# Mutating a minibinder against a bacterial glutaredoxin domain

The target was a bacterial glutaredoxin domain-containing protein.

Target sequence: MPPIDVLILTQDYCGFCEEARAVFQRLTREFPLSIAILDINSPEGQELAARGGVLFPPGVFIGGEPFCYGRPSEQKIRREMERRLSRSP

Starting minibinder: MSILEEVLEALEEMDEDDEDRFNEIMHDAAPYARRNEDLEVVMYLWYDTYQSGMSTAAVVREVKAELRRLIQ

This is the structural model for those sequences.
Amino acid sequence: MPPIDVLILTQDYCGFCEEARAVFQRLTREFPLSIAILDINSPEGQELAARGGVLFPPGVFIGGEPFCYGRPSEQKIRREMERRLSRSP
Amino acid sequence: MSILEEVLEALEEMDEDDEDRFNEIMHDAAPYARRNEDLEVVMYLWYDTYQSGMSTAAVVREVKAELRRLIQ
């Protein structure tokens, strides 16, 4: 069963980024996640932020698609993980 | 109904202390800020007020006030 790809755009000195990392770390215990972290200030991070409309970190991409940014909502993220598992055979 | 009005309606219906619901509402609105300067202002207000150490209820009140001002 392939994992759900999660990419989190972060930066140093970012409390919301630490909150987002904590949410996804807890969710890895329940969902098959592949989590990557990318610096939003890197060239690649800036390109993704522009494509995803990410105004400020953290930015979250799931399955390569923009999902959300800003202070995380664990319930919104959990519902999305559940939705993706139910749609996947 | 405009995206600003939709966000304001959702915020008026929520319990002001419900941090997770508040963040969910703002997450749902965020993609529309690309094409709505007023909503972009609201997104930055959300970002700045949480960094200021305000309580969730205080942040929610600030965001609702700005939405009301922008809708008028």

All structures and effects described here were predicted computationally, and none was verified by experiment.

## Polar contacts on helix 2 and aromatic rings on helix 3

D20E, in the binder's helix 2, decreased predicted affinity. The aspartate had hydrogen-bonded to target S73 and to the backbone of target E74 and Q75, where a helix begins. Glutamate keeps the charge but adds a methylene, probably overshooting these closely spaced partners. The mutant could not be placed reliably on the target, so its own contacts were unknown.

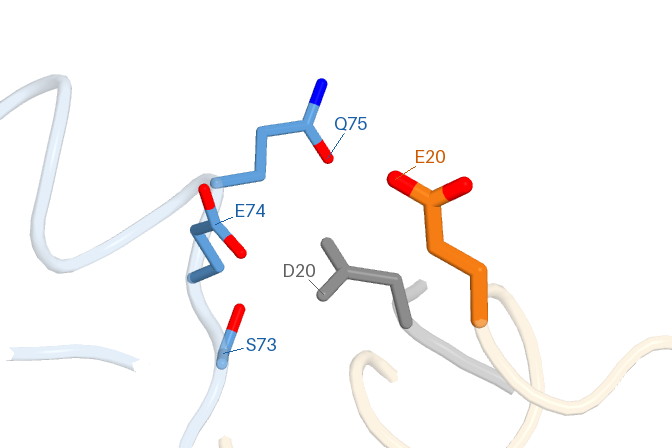
D20E beside target S73, E74 and Q75, with the old side chain in gray, the new one in orange and target residues in blue. Only one of the repeated predictions is pictured each time, with dashes for its possible hydrogen bonds; the text goes by what most predictions agree on, which may be fewer bonds.

Y44I, in binder helix 3, gave a poorer predicted binder. The tyrosine had rested against target L55 and F56 and hydrogen-bonded to the L55 backbone. No dependable binding mode emerged for isoleucine, which is hydrophobic but lacks the ring and hydroxyl that presumably suited this loop.

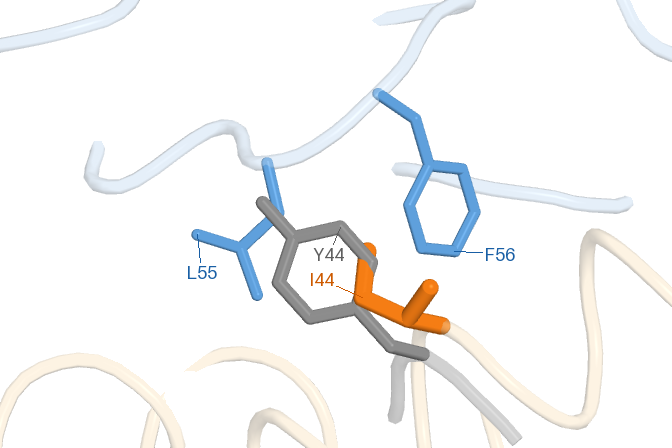
Y44I with target L55 and F56.

Y44R, at the same position, was also expected to reduce affinity. Arginine has length and hydrogen-bond donors, but its charged tip may be a poor substitute for a ring beside nonpolar target L55 and F56. Its placement was uncertain.

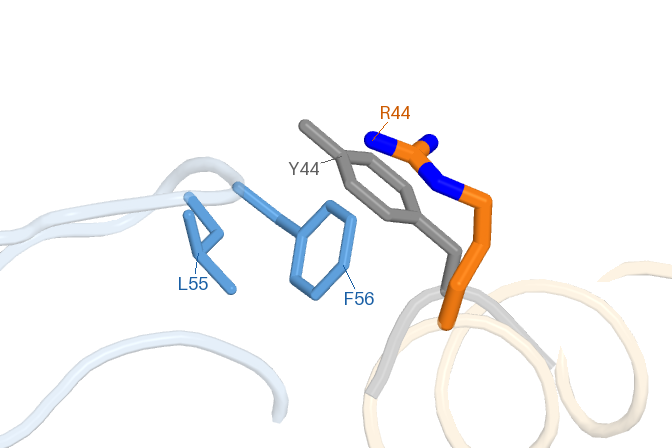
Y44R next to target L55 and F56.

With E24Q, in helix 2, predicted binding was much weaker. The glutamate had leaned on target K76 and formed a salt bridge with target R79. The mutant complex was unresolved, but glutamine is nearly the same size, which pointed to the lost charge.

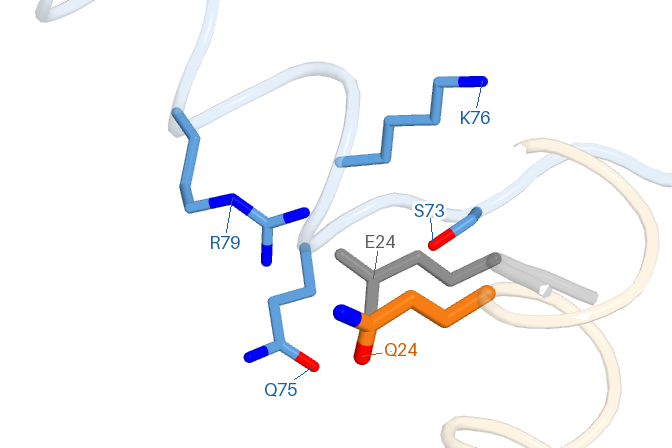
E24Q near target S73, Q75, K76 and R79.

The helix 3 mutant W46Y was expected to be a weaker binder. Tryptophan had covered target F56, G70 and R71, a span that tyrosine's smaller ring perhaps could not match. There was no trustworthy model of the new contacts.

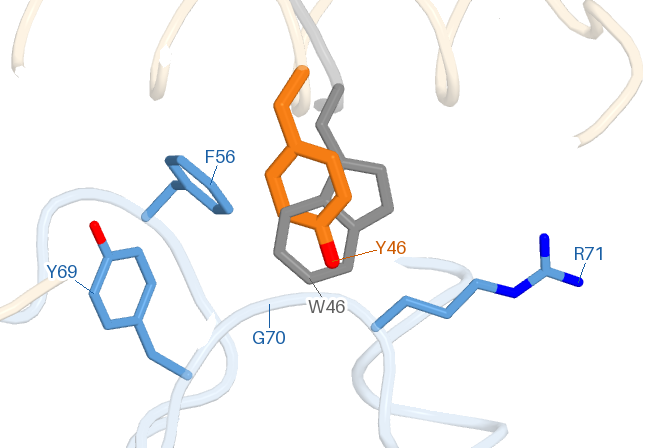
W46Y among target F56, Y69, G70 and R71.

Y44A sharply decreased predicted affinity and left the binder's position in doubt. A methyl group can supply little of tyrosine's contact with target L55 and F56. That isoleucine and arginine cost less suggested that bulk helped here, although neither matched tyrosine.

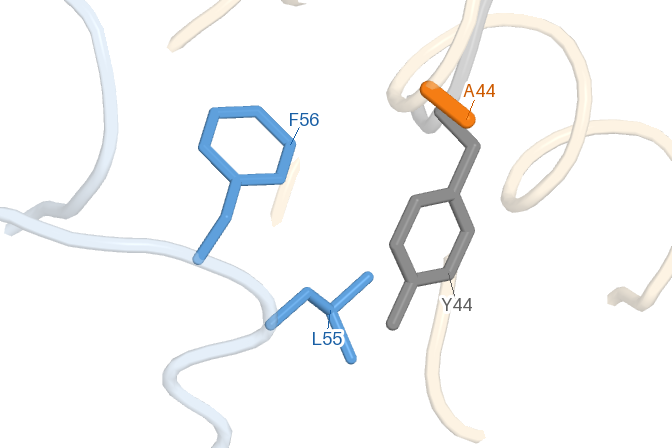
Y44A alongside target L55 and F56.

## Positions facing target Y69, K76 and L55

A30L, in helix 2, made a much poorer predicted binder. Alanine had sat against target Y69, and leucine may have been too large for that gap. Without a reliable mutant complex, crowding remained an inference.

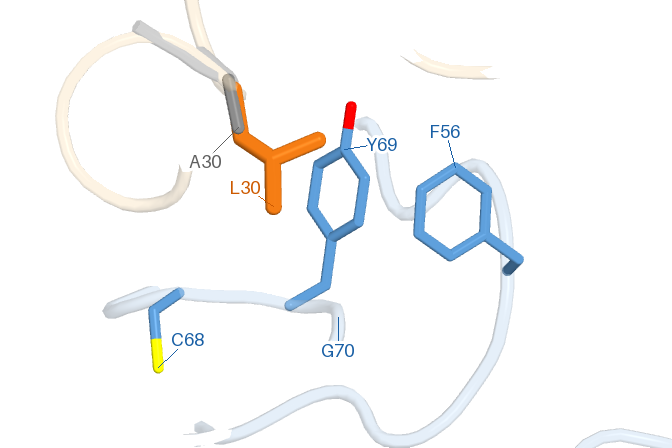
A30L superimposed on the parent's pose, with target F56, C68, Y69 and G70.

D28W, on the same helix, was expected to reduce affinity greatly. The aspartate had made a salt bridge with target K76, which a bulky, neutral indole cannot do. That loss was the likely cause, though the mutant had no well-defined binding mode.

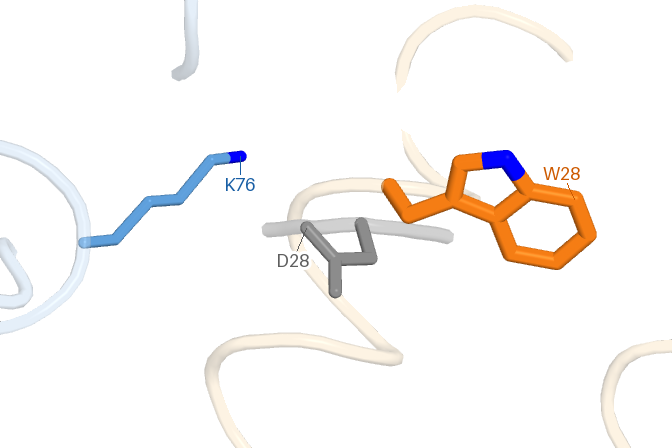
D28W opposite target K76.

For E40D, in helix 3, predicted binding was far weaker. The glutamate had only grazed target L55, and the mutant could not be positioned with confidence. The contacts did not explain so large an effect.

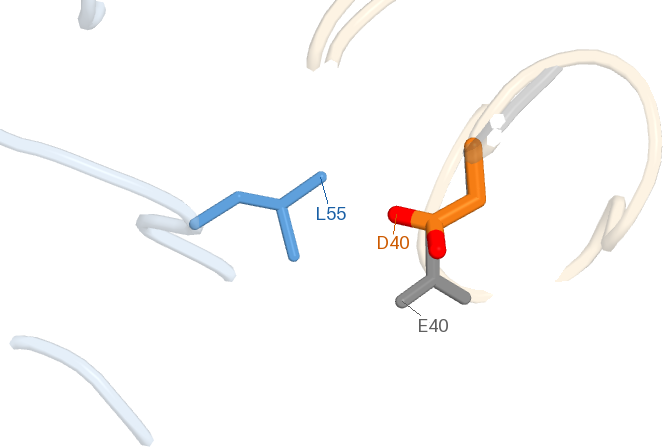
E40D overlaid on the parent's pose near target L55.

## The target surface from C68 to K76 and the neighbouring loop

H27N, in helix 2, greatly increased predicted affinity. Histidine had contacted target C68, P72, S73 and K76 and hydrogen-bonded to the R71 backbone. Asparagine stayed against C68 and K76, kept the R71 bond and added another to the S73 backbone. Its compact amide, both donor and acceptor, probably matched this loop's main chain better. Binder N23 also settled against target P72, while binder D20 lost its bond to target Q75 and binder E24 its contact with target K76. This mutant became the parent sequence.

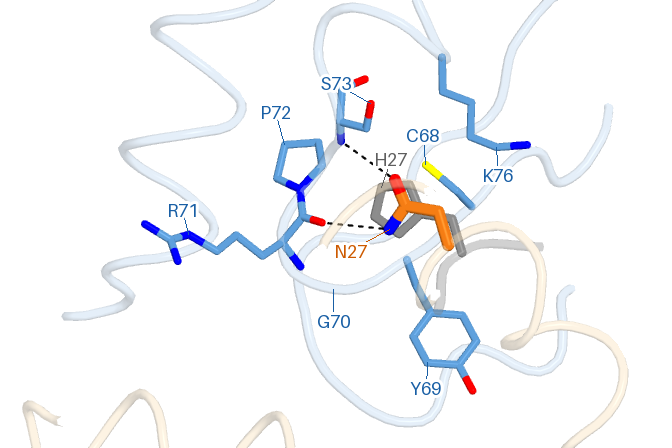
H27N with the target segment from C68 to S73, and K76.

E40Y, in helix 3, decreased predicted affinity relative to the new parent sequence. The ring made fuller contact with target L55 than glutamate had, and binder Y47 gained contact with target G70 and a hydrogen bond to the target P57 backbone. Binder D20 regained its Q75 bond, but binder N23 lost its hold on target P72. These shifts offered no clear explanation, and added contact evidently did not guarantee a gain.

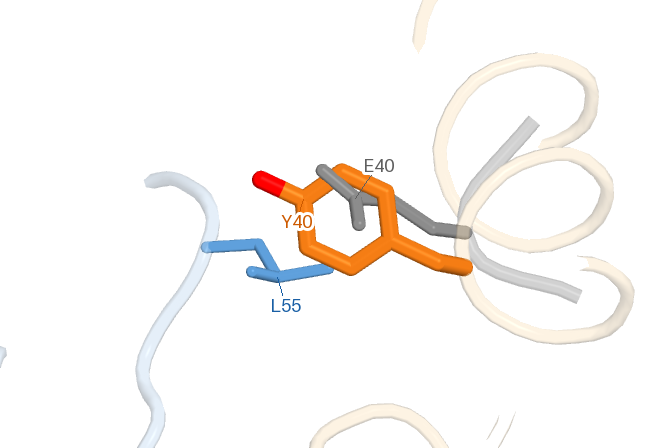
E40Y beside target L55.

M43V, also in helix 3, left predicted affinity about the same. Valine met target F56 and Y69 as methionine had, so a smaller hydrophobic group seemed sufficient. Here too, binder D20 regained its bond to target Q75 and binder N23 let go of target P72. The parent sequence kept methionine.

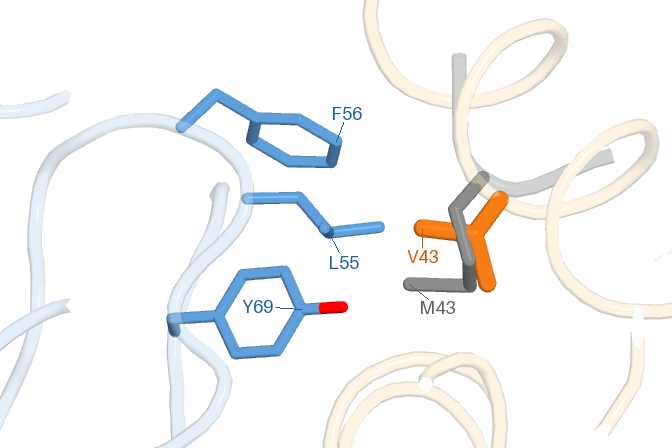
M43V with target L55, F56 and Y69.

The helix 2 mutant N23Q was expected to be a much weaker binder. Glutamine still lay against target R71, P72 and S73, but the hydrogen bond to the P72 backbone disappeared, and binder E19 no longer nestled against R71. Since M43V had shed the same bond without net cost, a poor fit of the longer side chain may have mattered more than the bond itself.

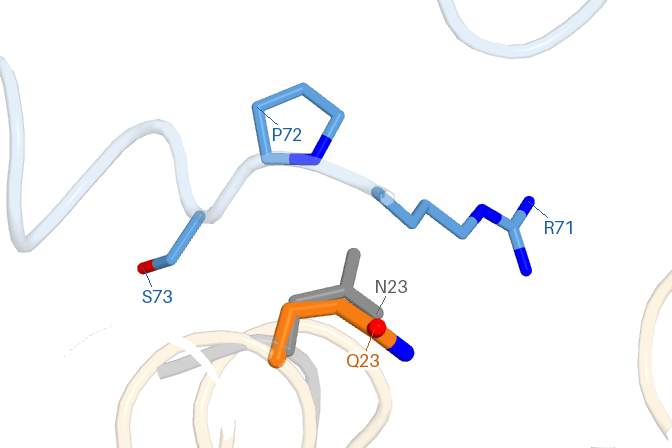
N23Q against target R71, P72 and S73.

N27G made predicted binding far weaker. Glycine merely brushed target K76, giving up the contact with target C68 and the hydrogen bonds to the R71 and S73 backbone. Renewed contacts from binder D20 to target Q75 and binder M43 to target L55 did not compensate. The benefit of H27N thus appeared to depend on asparagine's own interactions, beyond the removal of histidine's bulk.

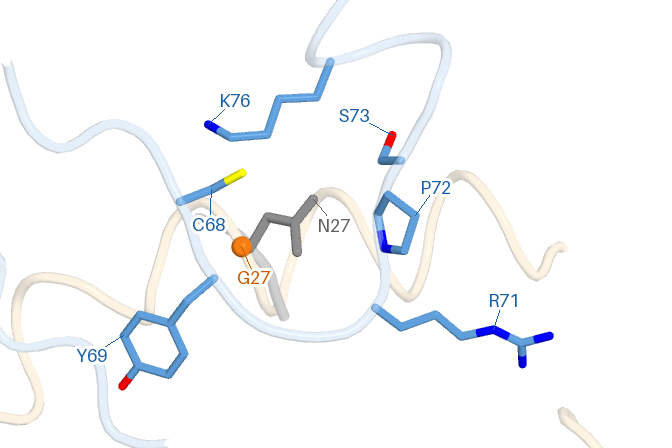
N27G amid target C68, Y69, R71, P72, S73 and K76.

## The patch around target F56 and Y69

With M43F, predicted affinity was essentially unchanged. Phenylalanine touched target F56 and Y69, like methionine, and binder D20 recovered its bond to target Q75. The patch seemed to accept varied hydrophobic shapes without rewarding an aromatic ring, and the mutation was not carried forward.

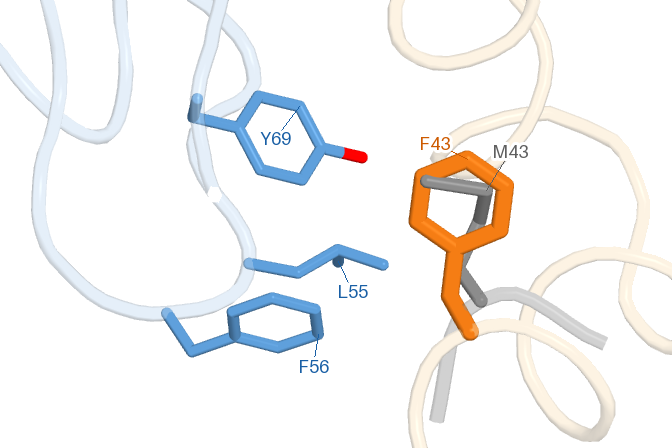
M43F facing target L55, F56 and Y69.

A30G, in helix 2, gave a better predicted binder. In the parent sequence, alanine had both pressed against target Y69 and hydrogen-bonded to it through the binder's backbone; glycine kept only the bond. Binder M43 now reached target L55, and binder D20 bonded to the target Q75 backbone, although both changes had also accompanied N27G. Together with A30L, this suggested that space beside Y69 was tight enough to favor glycine despite its usual cost in a helix. A30G joined H27N in the parent sequence.

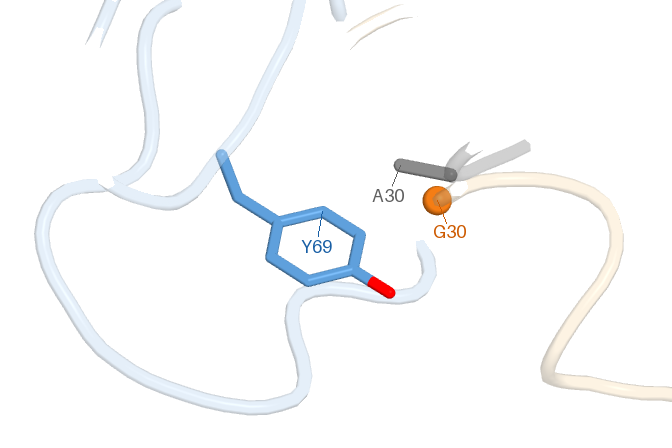
A30G next to target Y69.

M43R, in helix 3, was expected to reduce affinity severely. Methionine had touched target L55, F56 and Y69, whereas arginine retained only Y69, adding a hydrogen bond to its backbone. Hydrogen bonds from binder N27, G30 and Y44 to target S73, Y69 and L55, respectively, were lost, although binder Y47 gained contacts with target P57 and G70. A charge in this nonpolar patch probably disturbed the seating of both helices.

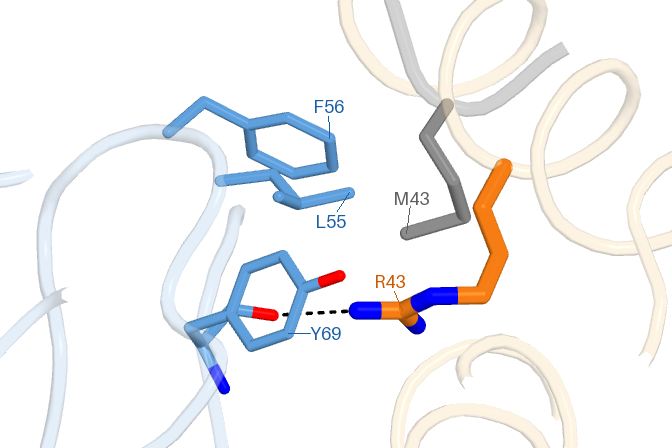
M43R among target L55, F56 and Y69.

## The whole interface

The best design overall carried H27N and A30G, and its predicted binding was far stronger than that of the starting minibinder, with a confidently modelled interface.

Final sequence: MSILEEVLEALEEMDEDDEDRFNEIMNDAGPYARRNEDLEVVMYLWYDTYQSGMSTAAVVREVKAELRRLIQ

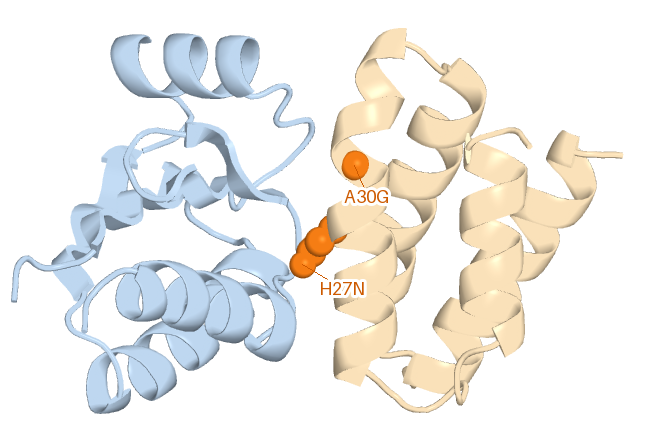
The final complex, with the target in pale blue, the binder in pale orange and the mutated positions N27 and G30 as orange spheres.

On binder helix 2, the predictions favored short polar side chains along the target's backbone: asparagine at 27 for target R71 and S73, asparagine at 23 beside target P72, and aspartate at 20 for target S73 to Q75. Acidic binder residues E19, E24 and D28 paired with target R71, R79 and K76, respectively, though E19 was never varied. Binder position 30, against target Y69, did best as glycine.

On helix 3, they favored a hydrophobic face, with tyrosine at 44 for target L55 and F56, tryptophan at 46 across target F56, G70 and R71, and a nonpolar residue at 43, where methionine, valine and phenylalanine were comparable before A30G. Binder Y47 and Y50 covered target F16 but went untested, and binder position 40 was best left as glutamate, for unclear reasons.

The predictions argued against lengthening binder residues 20 or 23, removing the acids at 24 or 28, stripping the side chain from 27, adding bulk at 30, replacing the rings at 44 or 46, and putting arginine at 43.